Swaps in a minibinder against a histidine phosphatase family protein

The target was a histidine phosphatase family protein from Thermodesulfobacteriota.

Target sequence: MSGMWLVRHGSLPPNPERRMVGARDIPLSDAGRDQIRAMARQFMPELGPGPIVAICSDLDRCRETAALLLQSLPPATVPLHAEPGLREICLGLWQGLTKAEIEDHWPGAYADRGHDMAHFCPPQGESFMQTQRRALAALGRWRGRYPAATLLVVSHAGVIGTLLAHYLALPLKDVLRIPQYYGCRAFVPEW

Starting binder sequence: MDKSIRIEFEDKSVELSSELLRKVFEVLDDAFDFDFDDDTYMQLEHDDDDDRLILSYESGDDDDVLEIVIENDGDKNIVSKRKNIS

A model of the two together, with the target as the first chain:
Amino acid sequence: MSGMWLVRHGSLPPNPERRMVGARDIPLSDAGRDQIRAMARQFMPELGPGPIVAICSDLDRCRETAALLLQSLPPATVPLHAEPGLREICLGLWQGLTKAEIEDHWPGAYADRGHDMAHFCPPQGESFMQTQRRALAALGRWRGRYPAATLLVVSHAGVIGTLLAHYLALPLKDVLRIPQYYGCRAFVPEW
Amino acid sequence: MDKSIRIEFEDKSVELSSELLRKVFEVLDDAFDFDFDDDTYMQLEHDDDDDRLILSYESGDDDDVLEIVIENDGDKNIVSKRKNIS
Repeated sequence: MSGMWLVRHGSLPPNPERRMVGARDIPLSDAGRDQIRAMARQFMPELGPGPIVAICSDLDRCRETAALLLQSLPPATVPLHAEPGLREICLGLWQGLTKAEIEDHWPGAYADRGHDMAHFCPPQGESFMQTQRRALAALGRWRGRYPAATLLVVSHAGVIGTLLAHYLALPLKDVLRIPQYYGCRAFVPEW
Repeated sequence: MDKSIRIEFEDKSVELSSELLRKVFEVLDDAFDFDFDDDTYMQLEHDDDDDRLILSYESGDDDDVLEIVIENDGDKNIVSKRKNIS
């Protein structure tokens, strides 16, 4: 079984009101682009000589992160596929709102999410379990198409958290507690 | 089976096992009313002088920082917490 690299997109523009992002198509910041360029220079020596296939969320921040990574890689032709199954969790009607605004519209709902991270769905949104299922299904299809390649997966903190929780057999209630940084990369040796 | 992942950021490489993360989560459960949300900041550093790993969880709202310190003591990991206000 070939391994997999999980790469979180670079940093986003400042969000001082801490408005929910979810599946909103927010682009990288300039600092985020610089972060990914710097990370790509360090990452290139870690890639082995075997085949590599890049698969990214189809949101702009991940498309751009993947493009920046591929500009730095020695193989001139690494296939890149955009995959909707790797989009960040959709937070539905919570997207764009602050925690206070969510509490005003749906009293107690934010706490309900905290008590049931795996199954709670924001209105018109997804649960982390639904997100995990679609991400695993997507990666299963790409693994089947490229059984010998190392998968270079570019996605979001929520999605990557569900994938790491699956691999590590950790409960989804802890999904937001698994360490992740903008532009970090995690190697999963068996996939 | 106790599986592990390898996380790399800047010049650092850290191996995190399922068992180690469960200990970290127990410490986080015991943390003083520290709320996680979708943009909680997490940082990782290695302290070579004391052979320890520090996971920092930082809320942007109240400048609360929760540090989870992981130390190797022979054949076991010791997980502890510190709360800092910056």

All structures and binding effects described here were predicted by computation, and none was measured in a laboratory.

Step 1 made four swaps in the binder: Leu21 to Glu, Asp29 to Glu, Asp37 to Glu and Tyr57 to Trp. Relative to the starting design, these were predicted to be highly detrimental to binding. Leu21 had rested against the target's Leu170 and Asp37 against its Tyr110, while Asp29 and Tyr57 had held its Arg177 by a salt bridge and a hydrogen bond to the backbone. The variant could not be placed reliably, so no single swap could be blamed.

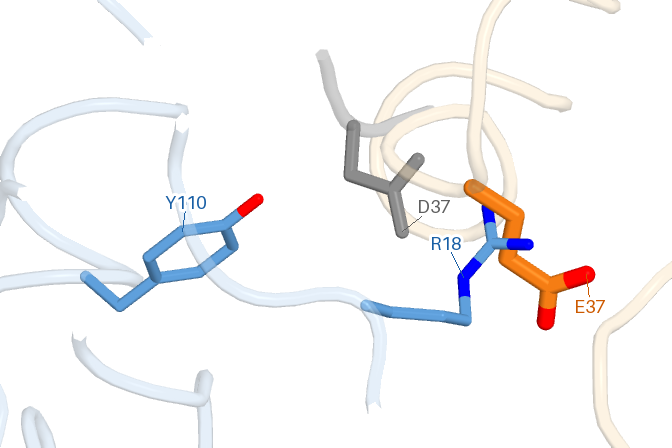
Asp37 to Glu, laid onto the earlier design's pose, with the old side chain gray, the new one orange and the target's Arg18 and Tyr110 blue. The close-ups each come from a single predicted structure, whose polar contacts are dashed; the text counts only contacts that most of the models share.

In step 2, Phe36 to Val produced tighter predicted binding than the starting design. Both side chains lay against the target's Arg177, but the binder's nearby Asp38 now also nestled against the target's Tyr110 and hydrogen bonded to it through backbone and side chain. The smaller residue may have let this loop settle more closely. The variant became the running best.

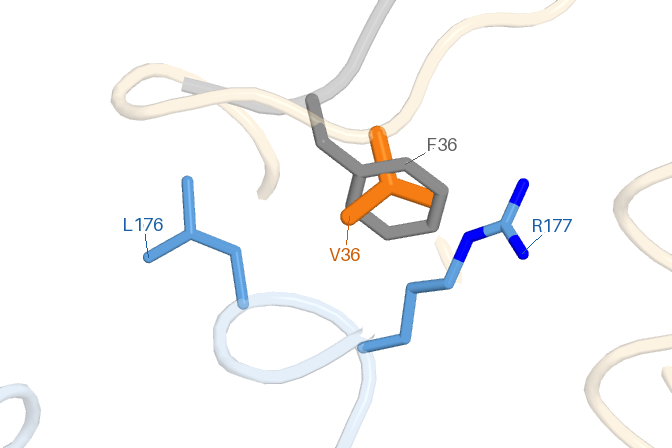
Phe36 to Val, with the target's Leu176 and Arg177.

Step 3 combined Ile7 to Val, Leu21 to Tyr, Leu44 to Met and Ser59 to Asn. With these in place, modelled binding was about the same as for the running best. Tyr21 additionally reached the target's Leu168, and Met44 its Pro179, but Val7 and the binder's Leu16 lost hold of Pro179. Position 59 stayed out of contact. Gains and losses may have cancelled, and the swaps were dropped.

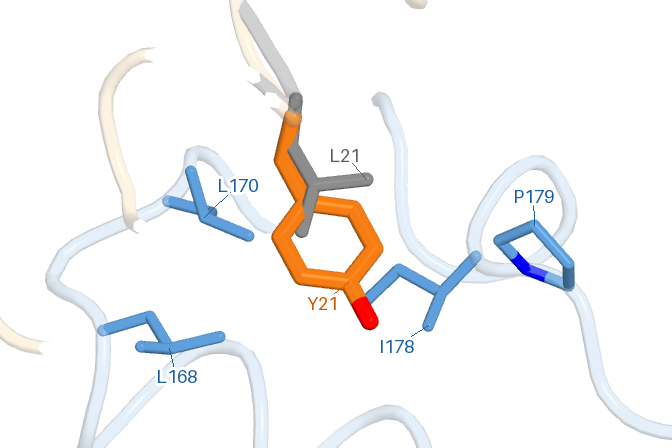
Leu21 to Tyr, with the target's Leu168, Leu170, Ile178 and Pro179.

In step 4, the Gly60 to Leu variant's computed grip was no tighter or looser than before. The glycine backbone had hydrogen bonded to the target's Arg18, whereas leucine leaned against that residue, and the binder's Asp39 gained a salt bridge to it. One way of holding Arg18 apparently substituted for another. Gly60 stayed.

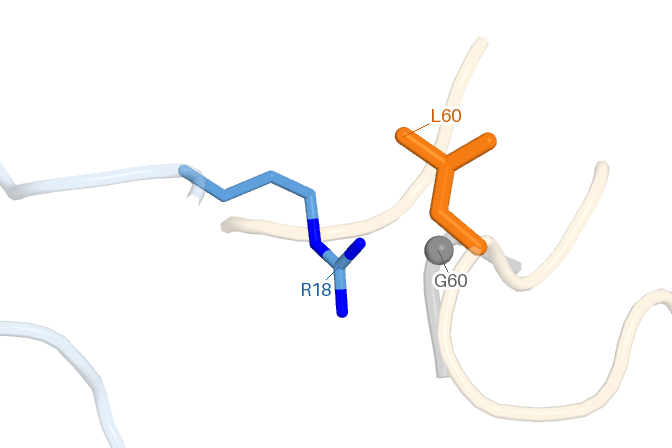
Gly60 to Leu, with the target's Arg18.

In step 5, Ser86 to Asn seemed inconsequential for predicted binding. Neither residue, at the very end of the binder chain, made lasting contact with the target, and the running best was unchanged.

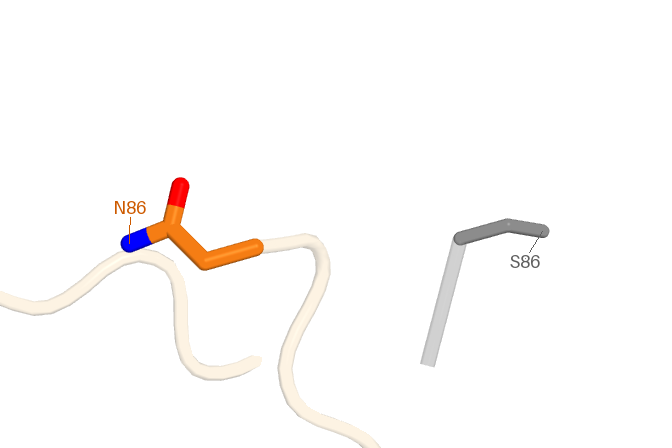
Ser86 to Asn, with the old binder laid onto the new pose and no target residue near enough to draw.

Step 6 brought Arg6 to Phe, Glu8 to Thr, Asp38 to Pro and Tyr57 to Glu, a set predicted to be very harmful to binding relative to the running best. Position 6 lost its backbone pairing with the target's Phe187, although Thr8 kept the pairing with its Arg185. Pro38, with neither a charge nor a backbone NH, gave up the salt bridge to the target's Arg113 and the hydrogen bonds to Tyr110. Glu57 let go of the target's Arg177 despite its complementary charge. Any of these losses could have contributed.

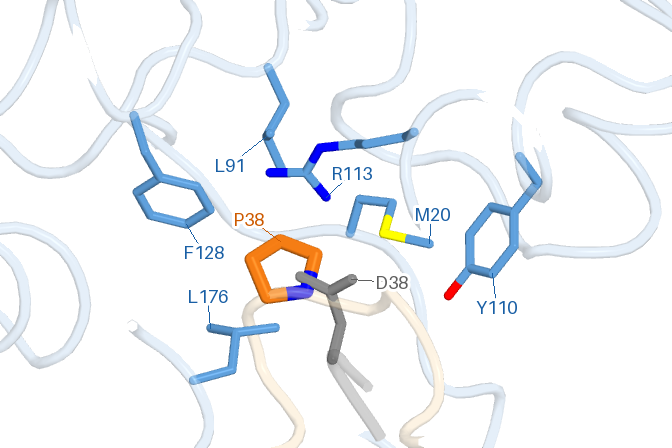
Asp38 to Pro, with the target's Met20, Leu91, Tyr110, Arg113, Phe128 and Leu176.

In step 7, Glu8 to Trp, Leu16 to Glu, Asp38 to Val and Tyr41 to Gln produced far looser modelled binding than the running best. Trp8 lost the backbone pairing with the target's Arg185, Glu16 left its Pro179, and Val38 only grazed Tyr110 and Arg113. Position 41 had made little contact to begin with. The binder shifted on the target, and its Lys3 and Ile5 came away from the target's Tyr167, suggesting damage well beyond the swapped sites.

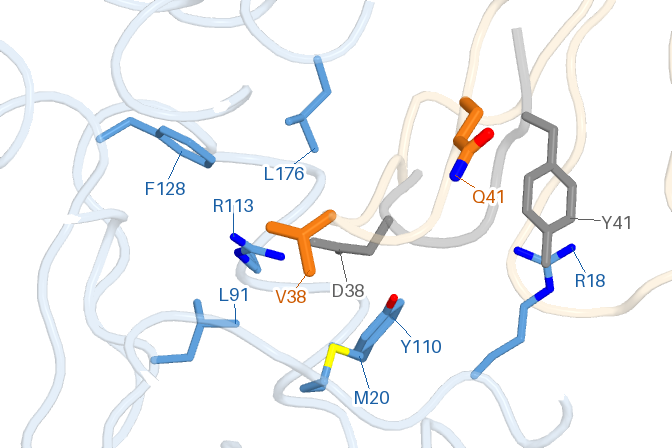
Asp38 to Val and Tyr41 to Gln, with target residues including Arg18, Met20, Tyr110 and Arg113.

Step 8 tried Leu21 to Phe alone, and with it in place predicted binding roughly matched the running best. The ring, on the binder's helix, kept the target's Leu170 and Pro179 and added Leu168, while the binder's Leu16 slipped off Pro179. This hydrophobic patch seemed to accept a larger residue without rewarding it. The swap was not kept.

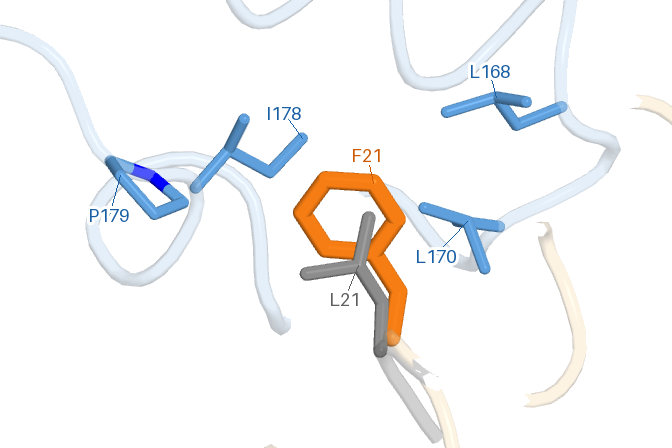
Leu21 to Phe, with the target's Leu168, Leu170, Ile178 and Pro179.

Step 9 joined Ile7 to Val, Leu16 to Ile, Leu44 to Tyr and Arg52 to Glu. The variant's computed grip was much the same as before. Tyr44 stayed against the target's Tyr181, spread onto Pro179 and hydrogen bonded to that proline's backbone, which a leucine side chain cannot do. Val7 and Ile16 both withdrew from Pro179, perhaps offsetting this, and position 52 remained off the interface. None was carried forward.

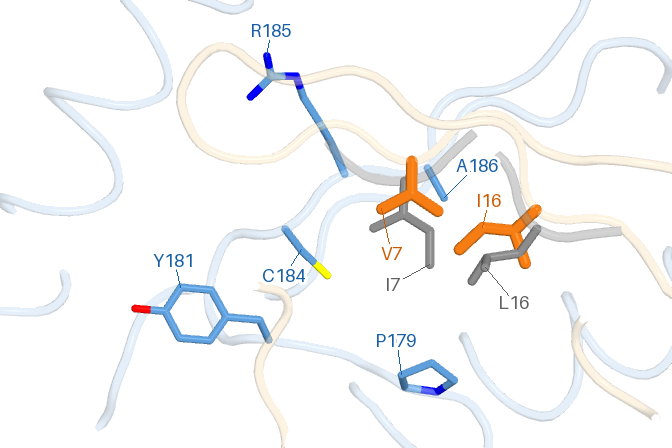
Ile7 to Val and Leu16 to Ile, with the target's Pro179, Tyr181, Cys184, Arg185 and Ala186.

In step 10, Asp11 to Glu, Leu16 to Val, Leu44 to Ile and Gly60 to Phe appeared to make no difference to predicted binding. Ile44 added contact with the target's Pro179 as Val16 lost it. Glu11, like the aspartate, only brushed the target's Gln42, and Phe60 lay against its Arg18 much as leucine had in step 4. The running best stood.

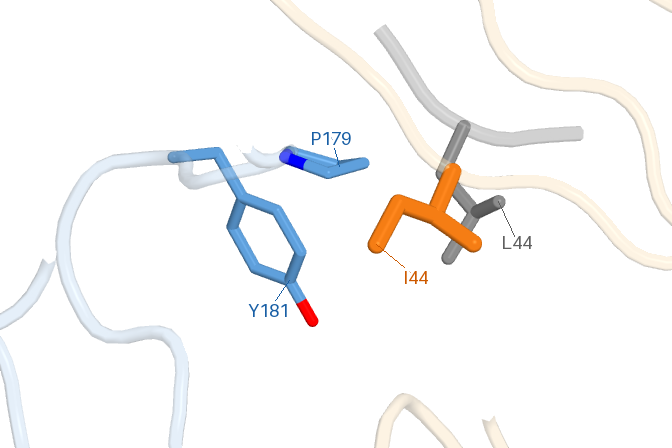
Leu44 to Ile, with the target's Pro179 and Tyr181.

Step 11 made Phe9 to Leu, Leu20 to Val, Tyr41 to Phe and Met42 to Phe, together predicted to be neutral relative to the running best. Leu9 largely gave up the target's Tyr181 and Cys184. Phe42 kept its Pro179 and gained Gln180, but left Arg177, Ile178 and Tyr181. Positions 20 and 41 made little or no contact either way. The contacts did not explain why these losses cost so little, and the set was dropped.

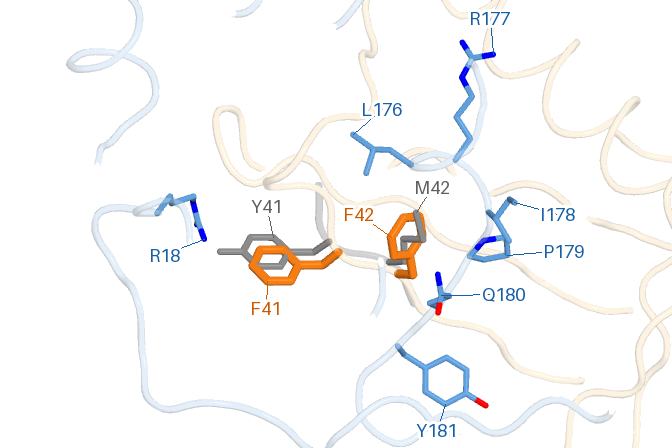
Met42 to Phe and Tyr41 to Phe, with the target's Arg18 and its stretch from Leu176 to Tyr181.

In step 12, Gln43 to Arg produced modelled binding equivalent to the running best. The glutamine had only skimmed the target's Tyr181, and the arginine found no lasting partner, so little seemed to depend on this side chain. Gln43 stayed.

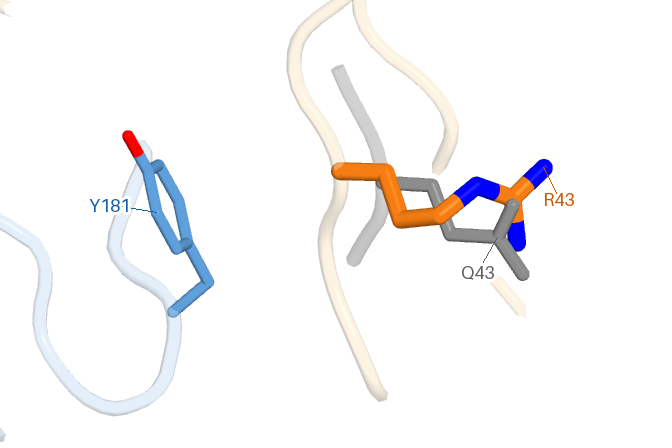
Gln43 to Arg, with the target's Tyr181.

Step 13 tried Asp38 to Ile alone, and predicted binding was weaker than for the running best. Isoleucine found the target's Phe128 and Leu176, but lost the salt bridge to Arg113 and the hydrogen bonds to Tyr110. The binder's neighboring Val36 also left the target's Arg177. Because this swap was isolated, it gave the clearest sign that hydrophobic contact here did not replace the aspartate's polar bonds.

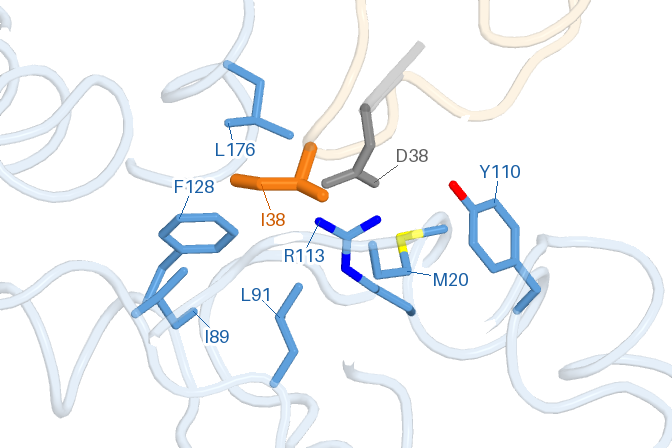
Asp38 to Ile, with target residues including Tyr110, Arg113, Phe128 and Leu176.

Step 14 combined Glu10 to Leu, Phe25 to Tyr, Asp29 to Phe and Leu55 to Glu. The variant's computed grip was far looser than before, and no trustworthy arrangement of the complex emerged. Phe25 had covered the target's Leu170, Asp174 and Arg177, Asp29 had paired with Arg177, and Leu55 had sat against Pro179, while Glu10 had been marginal. Removing a salt bridge and putting a charge at a hydrophobic contact were plausible causes, though neither was tested alone.

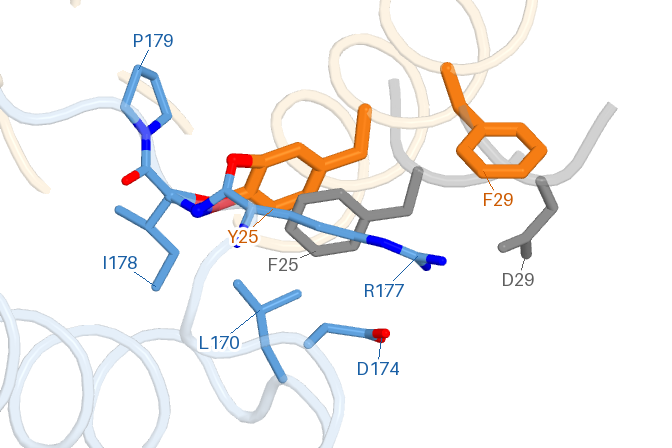
Phe25 to Tyr and Asp29 to Phe, with the target's Leu170, Asp174, Arg177, Ile178 and Pro179.

In step 15, Lys3 to Asp, Arg6 to Gly, Leu16 to Met and Asp38 to Leu seemed strongly unfavorable to predicted binding. Met16 preserved contact with the target's Pro179, but Asp3 left its Tyr167 and flexible Gly6 lost the backbone pairing with Phe187. Leu38 merely grazed the target's Leu176 and made none of the aspartate's bonds. The drop exceeded that of step 13, so loosening the binder's first strand may have added to the loop damage.

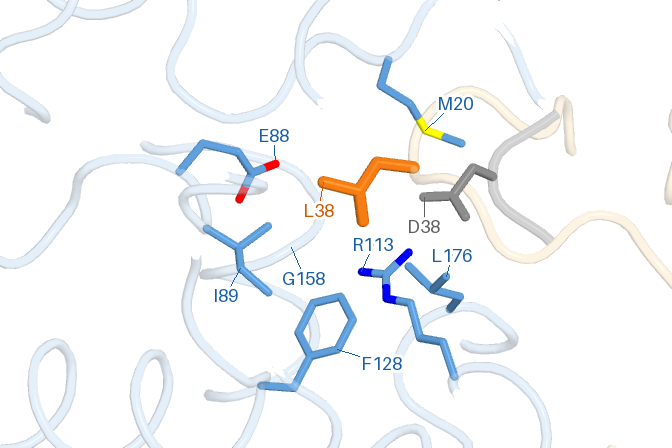
Asp38 to Leu, with target residues including Met20, Arg113, Phe128 and Leu176.

Step 16 made Asp11 to Asn, Leu21 to Phe, Tyr41 to Gln and Leu44 to Tyr, which were predicted to benefit binding relative to the running best. Asn11 hydrogen bonded to the target's Gln42, which the aspartate had hardly reached. Phe21 lay against the target's Leu168, Leu170 and Ile178, Tyr44 again bonded to the Pro179 backbone, and Gln41 stayed clear of the target. Phe21 had been neutral alone and Tyr44 had appeared in a neutral set, so no single swap could take the credit. All four were kept.

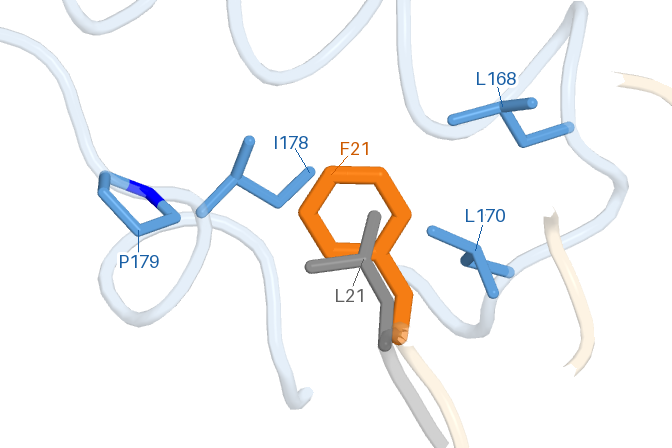
Leu21 to Phe, with the target's Leu168, Leu170, Ile178 and Pro179.

That variant, carrying these four swaps and Phe36 to Val, was the best overall. It was predicted to bind far better than the starting design, with a confidently modelled interface.

Final binder sequence: MDKSIRIEFENKSVELSSELFRKVFEVLDDAFDFDVDDDTQMQYEHDDDDDRLILSYESGDDDDVLEIVIENDGDKNIVSKRKNIS

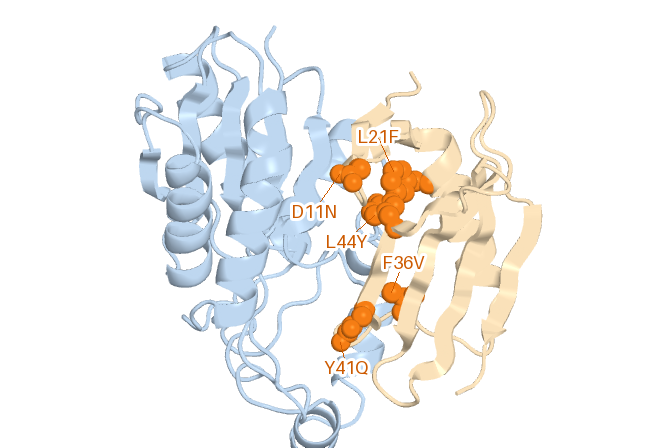
The final complex, with the target pale blue, the binder pale orange and the side chains that differ from the start as orange spheres.

The predictions favored a binder whose first strand paired through Arg6 and Glu8 with the backbone of the target's Phe187 and Arg185, while Ile5 covered the target's Leu164, Tyr167 and Leu168. Across the target's patch from Leu168 to Tyr181, they favored hydrophobic or aromatic side chains at binder positions 21, 25, 42, 44 and 55, with some freedom of shape at 21, 42 and 44. The best design added hydrogen bonds from Tyr44 and Asn11 to the target's Pro179 backbone and Gln42.

On the polar side, they favored surrounding the target's Arg177 with Asp29, Tyr57 and valine rather than phenylalanine at 36, and above all keeping Asp38 against the target's Tyr110 and Arg113. Every nonpolar replacement tried at 38 came with weaker predicted binding. Sets that broke the strand pairing, replaced Asp29 or Tyr57, or put glutamate at the hydrophobic positions 16, 21 or 55 also fared badly, so such swaps looked best avoided, although their individual costs remained unknown.